A nanobody against a bacterial DUF4258 protein

The target is a bacterial DUF4258 domain-containing protein, possibly just one domain of it. Its site spans helices, strands and loop residues, mixing charged and hydrophobic side chains.

Target sequence: MFVNFRIVYNFNVELEIEFKVKSKLGKLISTTRGYWKIITEIKHPTIKGKQKLVMQALVDSGIIKRSSKDRDVYLYYHKLADKFLCVVTKHENGTGFLITAYFTSRIKEGDIVWTK

Starting nanobody: QVQLQESGGGLVQAGGSLRLSCAASGSTSRISSMDWDRQAPGKQRELVATISRSGRTQYADSVKGRFTISRDNAKNTVYLQMNSLKPEDTAVYYCNAAVPITLPRLRDYWGQGTQVTVSS

Backbone model:
């Protein structure tokens, strides 16, 4: 199902890599420009303009948890003044991809895999 | 499916140059980026250089000014020109292609790697 019909049909722009960064867990995490637009325009508009902060959370989060529902899914929590930025990824064989990112006051249940 | 074949590795003296090639075949029209990574024995794999679909490049600090990534779209081939080689550049160099499949998912395809050895 297409969330935004025009965004999906511009293949050269939509397929372009938006960012690729090595996470604190040593995984090379990436996302496309097309998917980044879906996050920032539809799923979590509060993340618009925060790409550098999302990348920083992947590199230097204080708490990283492994999802109890999907053992390949990781939640990177980056502490801010009064909230967290949570960046959610799925890891595969040394790499992975961005699932979503959002601000939250809560840390979900799950196994801690990294803490400062 | 994408298949990647690296070539161009070998033994070279410090200060020398090598050019690595990575030929991509299969379903290459949807590749979002291609990378060169390297791994020395006992170390984690390190991103060396990347080139995006639009031609944007990024380099590890340790290779800036010495290595150049480039692409020949007609041949579906990515190159890594390595100049002023140092013993610290000794590693297996891997080619990677990142391909979007079903959003948000990307799949990475890897070559088997090519050995670069830089002697003093």
């Amino acid at each position: 199902m297409f969330v935004n019909f025009r965004i999906v049909y511009n293949f050269n722009v939509e397929l372009e890599i938006e960012f690729k960064v090595k996470s604190k867990l040593g995984k090379l995490i990436s996302t496309t420009r097309g998917y980044w637009k879906i996050i920032t325009e539809i799923k979590h508009p509060t993340i618009k303009g925060k790409q550098k902060l999302v990348m920083q959370a992947l590199v230097d989060s204080g708490i990283i948890k492994r999802s109890s529902k999907d053992r390949d899914v990781y939640l990177y929590y980056h502490k801010l003044a009064d909230k967290f930025l949570c960046v959610v990824t799925k890891h595969e064989n040394g790499t992975g991809f961005l699932i979503t990112a959002y601000f939250t006051s809560r840390i979900k249940e799950g196994d801690i895999v990294w803490t400062k | 499916q994408v298949q990647l074949q690296e070539s161009g590795g070998g033994l070279v003296q410090a200060g020398g140059s090598l050019r690595l090639s990575c030929a991509a075949s299969g379903s290459t029209s949807r590749i979002s980026s291609m990378d060169w990574d390297r791994q020395a024995p006992g170390k984690q794999r390190e991103l060396v250089a990347t080139i995006s679909r639009s031609g944007r490049t990024q380099y590890a600090d340790s290779v800036k000014g010495r290595f150049t990534i480039s692409r020949d779209n007609a041949k579906n081939t990515v190159y890594l020109q390595m100049n002023s080689l140092k013993p610290e550049d000794t590693a297996v160099y891997y080619c990677n292609a990142a391909v979007p499949i079903t959003l948000p998912r990307l799949r990475d395809y890897w070559g088997q790697g090519t050995q670069v050895t830089v002697s003093s």

Every structure and binding outcome here comes from a prediction model, not from measurement. Each candidate is made from, and compared with, the best design so far, called the parent. Numbering is sequential along each chain rather than by an antibody scheme. Residues belong to the nanobody unless marked as the target's.

Candidate 1. Problem: In CDR2, Arg53 hydrogen-bonds to target Asn12 and Glu16 and rests against target Leu15. What does R53D do? Solution: It is predicted to bind far more weakly, and no reliable placement emerges. Aspartate probably lacks the reach and brings a negative charge beside target Glu16.

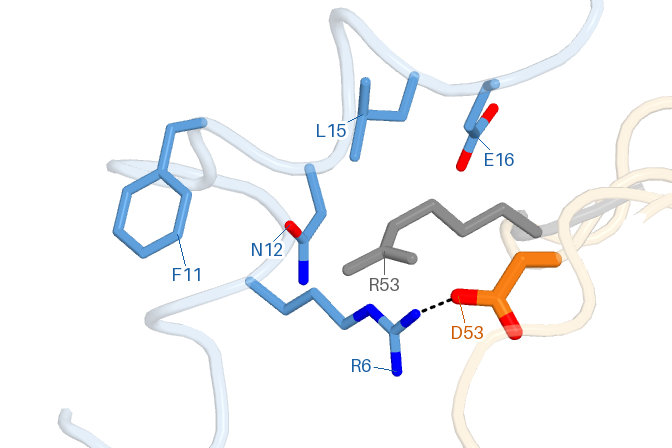
R53D near target Asn12, Leu15 and Glu16, with the old side chain gray, the new one orange and target residues blue. Dashes in these pictures mark polar contacts in a single prediction; the text follows the consensus of the predictions, so the two can differ.

Candidate 2. Problem: Neighboring Ser54 hydrogen-bonds to target Glu16 through both backbone and side chain. How does S54M fare? Solution: It scores above the parent and replaces it. Methionine keeps the backbone bond and lies against the glutamate, suggesting that packing is worth more here than the hydroxyl's bond.

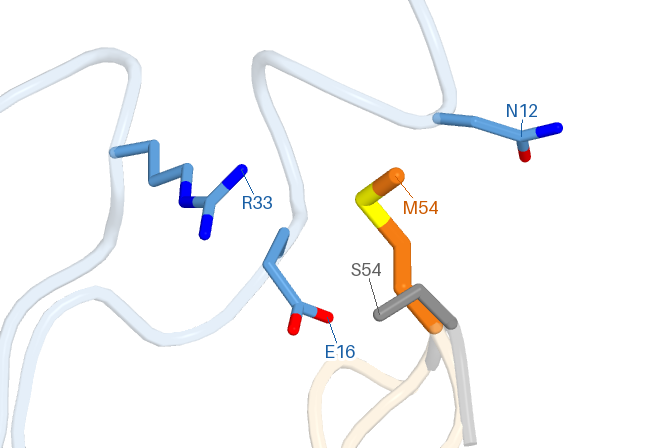
S54M with target Asn12, Glu16 and Arg33.

Candidate 3. Problem: Asp108 in CDR3 touches and hydrogen-bonds to target Thr95. What follows from lengthening it with D108E? Solution: The calculation disfavors the edit. Glutamate makes the same contacts, so they leave the loss unexplained.

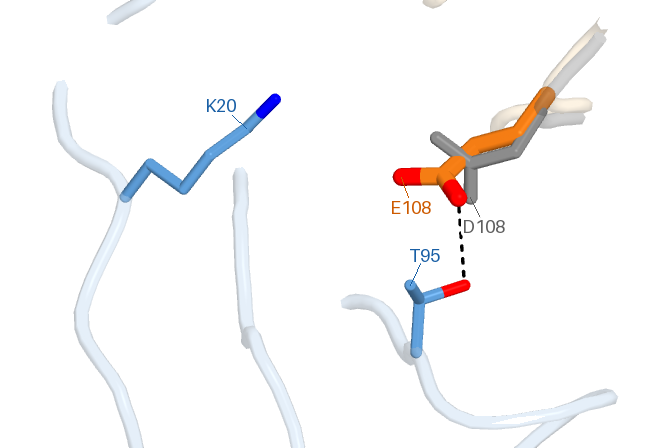
D108E with target Lys20 and Thr95.

Candidate 4. Problem: Met54 lies against target Glu16. How does another hydrophobic side chain, through M54V, compare? Solution: It scores below the parent. Valine retains the packing and backbone bond, but its short, branched shape may fit less well than flexible methionine.

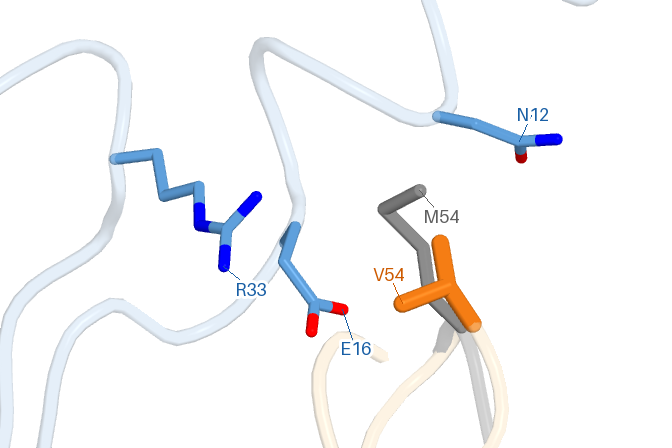
M54V with target Asn12, Glu16 and Arg33.

Candidate 5. Problem: Arg30 in CDR1 touches target Leu15, Ser52 in CDR2 bonds to target Glu16, and Leu106 in CDR3 covers target Ser30 to Thr32 and Phe97. What of R30I, S52R and L106T together? Solution: Predicted binding is much weaker. With no dependable model of the complex, the cause cannot be singled out.

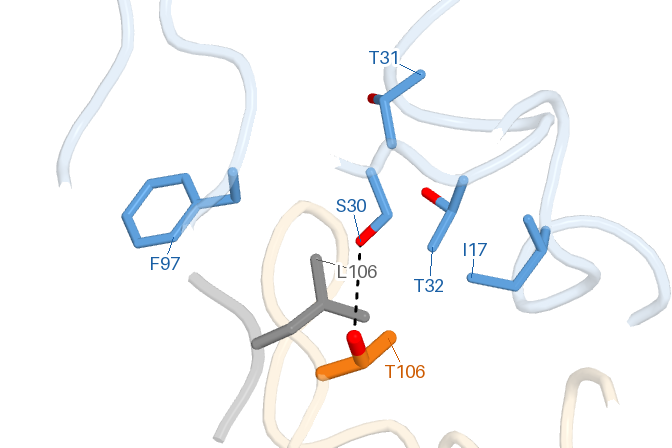
L106T with target Ser30, Thr31, Thr32 and Phe97.

Candidate 6. Problem: Ser52 bonds to target Glu16, while Arg105 in CDR3 meets target Phe97 near the like-charged target Lys90. How do S52K and R105Y fare? Solution: The pair scores below the parent. Lysine lies along target Glu16 and Ile17, and tyrosine against target Lys90 and Phe97. Arg56 loses its bond to the target Ile17 backbone, a possible cost.

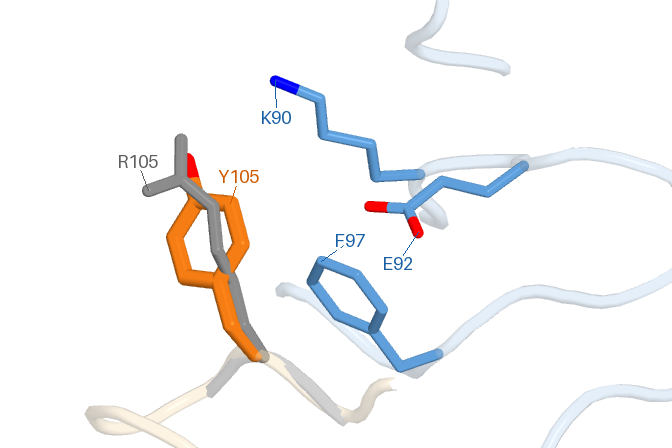
R105Y with target Lys90, Glu92 and Phe97.

Candidate 7. Problem: Ser33 in CDR1 touches target Ile17 and bonds to target Lys20, and Leu103 in CDR3 leans on target Tyr35. What do S33L and L103P do? Solution: The calculation strongly disfavors them and cannot place the nanobody with confidence. Leucine may crowd position 33, or proline may distort CDR3.

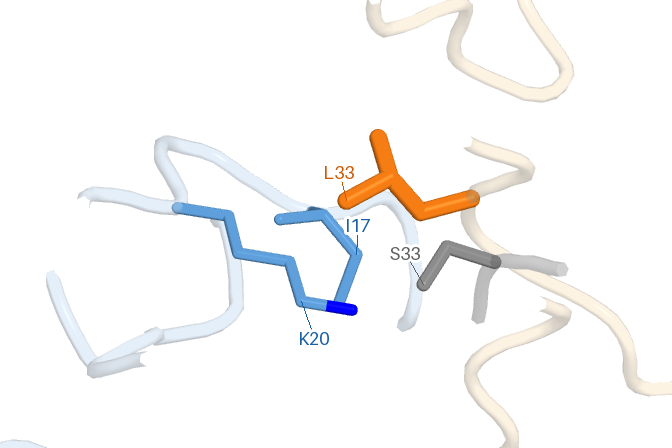
S33L with target Ile17 and Lys20.

Candidate 8. Problem: Arg56 in CDR2 forms a salt bridge with target Glu16, Pro104 touches target Tyr35 and Phe97, and Arg105 shares that phenylalanine. What happens with R56T, P104L and R105W? Solution: The candidate scores far below the parent, with an uncertain binding position. Losing the salt bridge and adding bulk to CDR3 are both plausible causes.

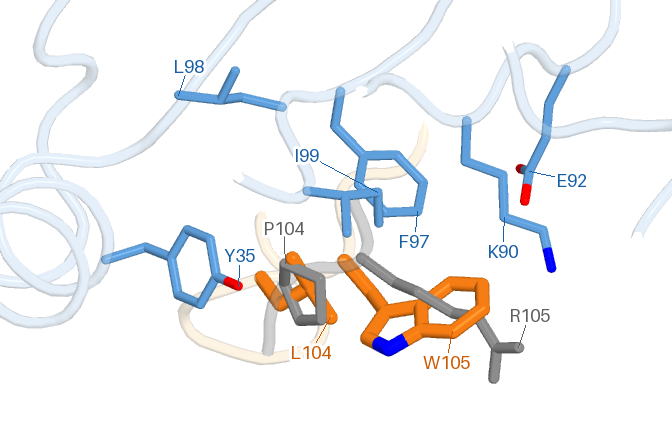
P104L and R105W with target Tyr35, Lys90, Glu92 and Phe97.

Candidate 9. Problem: In CDR3, Pro100 rests on target Leu15 and Thr32, Pro104 on target Tyr35 and Phe97, and Arg105 on target Phe97. What do P100A, P104Q and R105Y bring? Solution: This candidate is predicted to bind more tightly and becomes the parent. Alanine makes little contact, but glutamine hydrogen-bonds to target Tyr35 and the target Ile99 backbone, and tyrosine to target Glu92. Leu103 gains contacts with target Glu14, Thr32 and Gly34. Removing two prolines may let the loop settle, though credit belongs to the set.

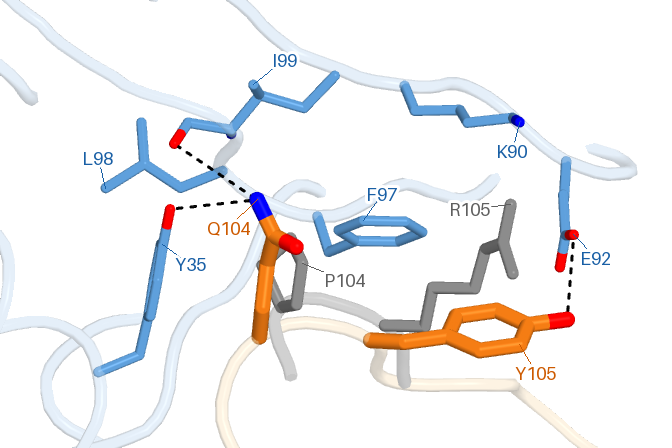
P104Q and R105Y with target Tyr35, Glu92, Phe97 and Ile99.

Candidate 10. Problem: Met54 now touches target Val13 and Glu16, and Gln104 bonds to target Tyr35 and Ile99. What if M54S and Q104P restore the starting residues? Solution: The score falls far below the parent's. Serine exchanges packing for a hydrogen bond, proline makes neither of glutamine's bonds, and Leu103 loses target Glu14 and Thr32. Both edits probably contribute.

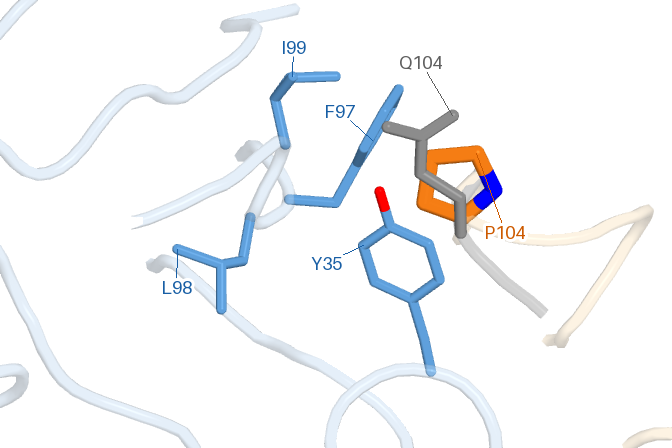
Q104P with target Tyr35, Phe97 and Ile99.

Candidate 11. Problem: Ser33 bonds to target Lys20, and Arg56 to target Glu16 and the target Ile17 backbone. How do S33E and R56L fare? Solution: The calculation heavily disfavors them. Glutamate gains a salt bridge to target Lys20, but leucine only grazes target Glu16. The new bridge apparently cannot make up for what is lost.

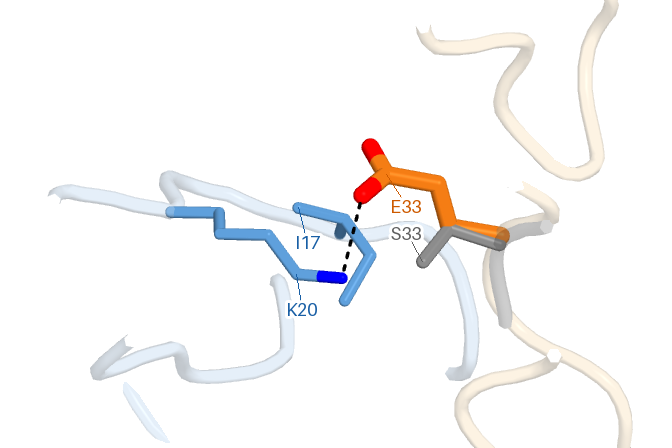
S33E with target Ile17 and Lys20.

Candidate 12. Problem: Ser32 in CDR1 bonds to the target Leu15 backbone and touches target Ile17, while Arg56 pairs with target Glu16. What do S32G and R56L do? Solution: They are predicted to weaken binding greatly. Both new residues scarcely reach the target. The recurrence of R56L casts suspicion on it, although it is never tested alone.

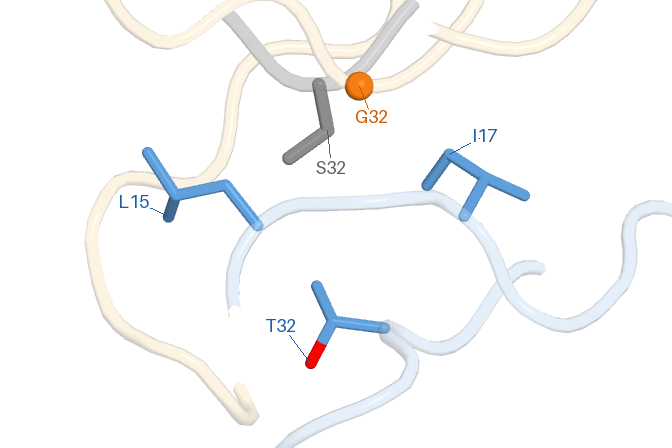
S32G with target Leu15, Ile17 and Thr32.

Candidate 13. Problem: Ser52 and Met54 both contact target Glu16, and Ala100 just brushes target Leu15 and Thr32. What comes of S52N, M54H and A100Y? Solution: The trio scores far below the parent and yields no trustworthy complex. Tyrosine may be too large for position 100, but the CDR2 edits could equally be responsible.

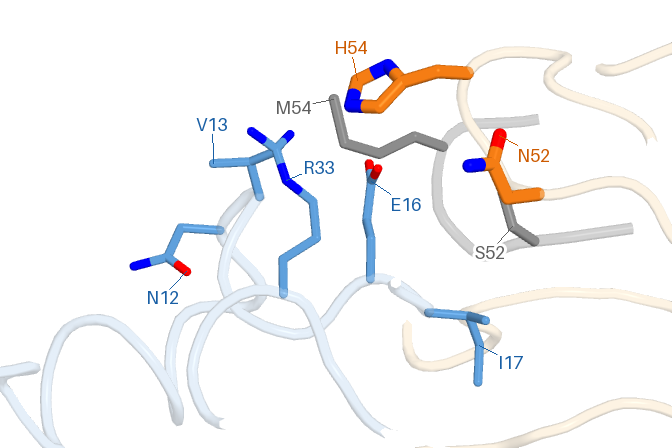
M54H and S52N with target Val13, Glu16 and Ile17.

Candidate 14. Problem: Gln104 sits against target Tyr35 and Phe97, bonding to the former and to the target Ile99 backbone. What does an aromatic ring, through Q104F, do here? Solution: It is predicted to bind more weakly. Phenylalanine touches all three but bonds to none, suggesting that glutamine's amide matters even among aromatic neighbors.

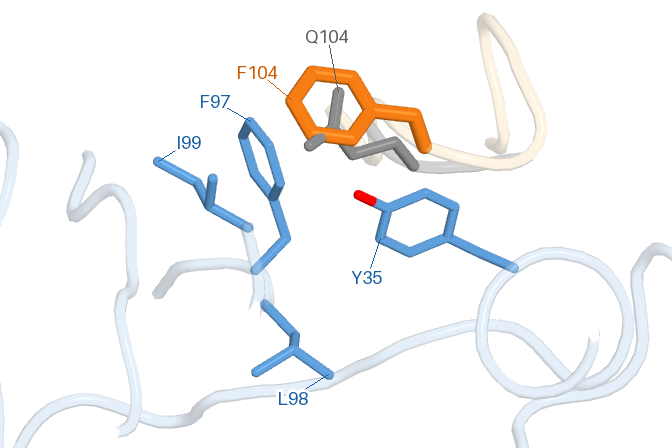
Q104F with target Tyr35, Phe97 and Ile99.

Candidate 15. Problem: Ala98 in CDR3 hardly reaches target Lys20. What does adding a hydroxyl with A98S do? Solution: It scores about level with the parent, which stays. Serine bonds to the lysine, while framework Trp110 loses contact with target Thr95, so the effects may cancel.

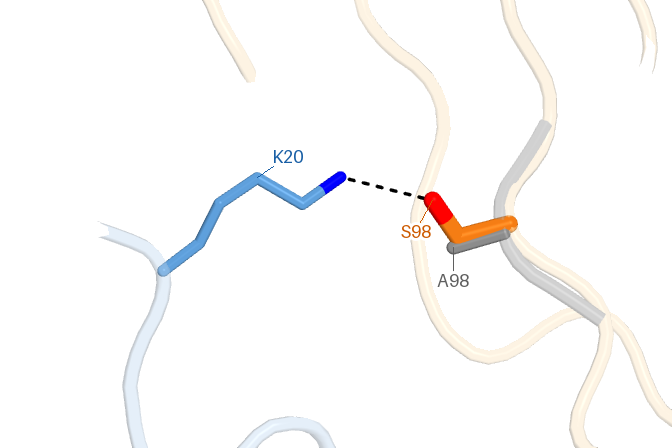
A98S with target Lys20.

Candidate 16. Problem: Leu103 lies on target Glu14, Gly34 and Tyr35, and Gln104 bonds to target Tyr35 and Ile99. How do L103M and Q104H compare? Solution: The calculation disfavors them by a wide margin. Methionine misses target Glu14, and histidine keeps only its packing on target Tyr35. A looser grip on this helical patch is the likely reason.

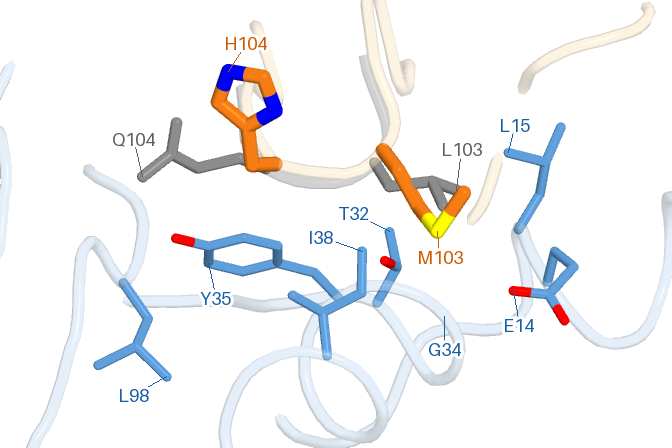
L103M and Q104H with target Glu14, Gly34 and Tyr35.

Candidate 17. Problem: Ser52 bonds to target Glu16, and Ala98 lies at the fringe of target Lys20. What happens when S52K joins A98S? Solution: The pair is predicted to bind more tightly and is carried forward. Lys52 packs along target Glu16 and Ile17, and Ser98 bonds to target Lys20. Ser32 and Arg53 gain bonds to the target backbone, while Ser33 and Arg56 each lose a hydrogen bond. Since A98S alone changes little, lysine probably drives the gain, perhaps helped by the acidic surroundings. Its poorer showing in candidate 6 suggests that context matters.

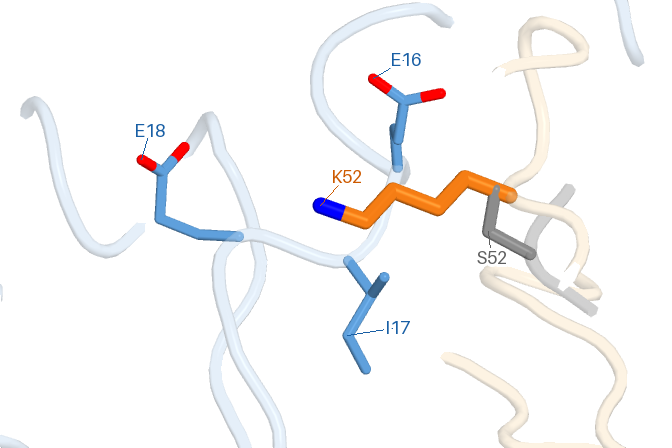
S52K with target Glu16, Ile17 and Glu18.

Candidate 18. Problem: Ser32 bonds to the backbone of target Leu15 and Ile17, and Leu106 covers target Ser30 to Thr32. What do S32N and L106I do? Solution: They score well below the parent, a large drop. Isoleucine keeps leucine's contacts, but asparagine loses the bond to target Ile17. The nanobody shifts, taking Arg30 and Arg53 off target Leu15, possibly because position 32 has little spare room.

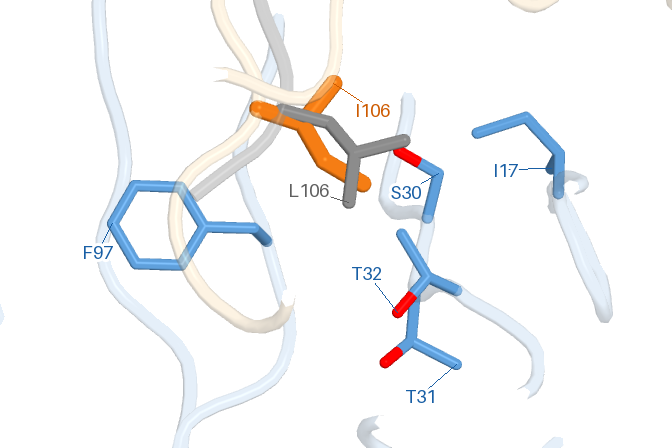
L106I with target Ser30, Thr31 and Thr32.

Candidate 19. Problem: Met54 touches target Val13 and Glu16, Ser98 bonds to target Lys20, and Gln104 to target Tyr35. What of M54S, S98A and Q104P? Solution: Much weaker binding is predicted, with no reliable placement. This echoes candidate 10, which shares the edits at 54 and 104.

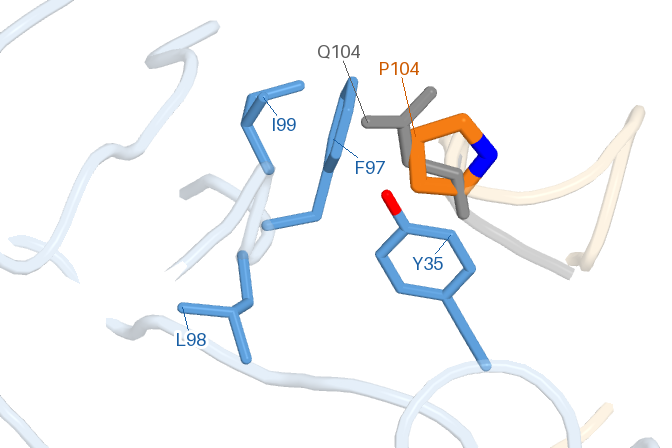
Q104P with target Tyr35, Phe97 and Ile99.

The best design is candidate 17, carrying S52K, S54M, A98S, P100A, P104Q and R105Y. It scores far above the starting nanobody, and its interface is predicted with confidence.

Final nanobody: QVQLQESGGGLVQAGGSLRLSCAASGSTSRISSMDWDRQAPGKQRELVATIKRMGRTQYADSVKGRFTISRDNAKNTVYLQMNSLKPEDTAVYYCNASVAITLQYLRDYWGQGTQVTVSS

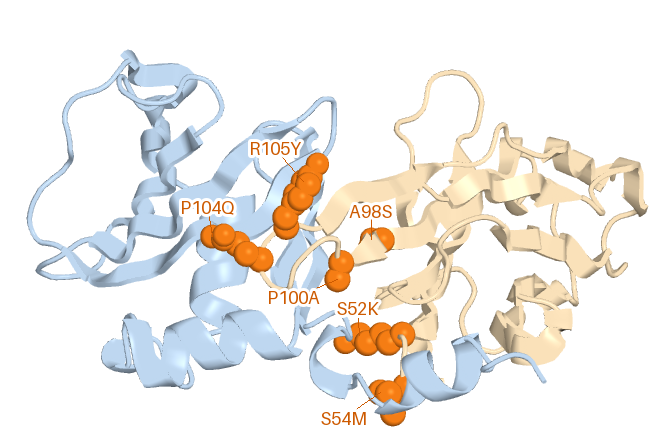
The final complex, with the target pale blue, the nanobody pale orange and side chains that differ from the start as orange spheres.

What does this target want? Around target Asn12 to Ile17, the predictions favor long side chains in CDR2: arginine at 53, methionine at 54 and, in the final context, lysine at 52. Small Ser32 reaches the target backbone there. Target Lys20 takes polar and acidic partners, with Asp35, Asn96, Ser98 and Asp108 around it.

In CDR3, the predictions favor glutamine at 104, which both packs and hydrogen-bonds at target Tyr35. The best design supports it with leucines at 103 and 106, covering target Tyr35 and Ser30 to Thr32, and tyrosine at 105, meeting target Glu92 and Phe97.

They disfavor aspartate at 53, serine or valine at 54, phenylalanine at 104 and glutamate at 108. On the less direct evidence of combined edits, they also argue against replacing Ser32 or Arg56 and against restoring proline at 104.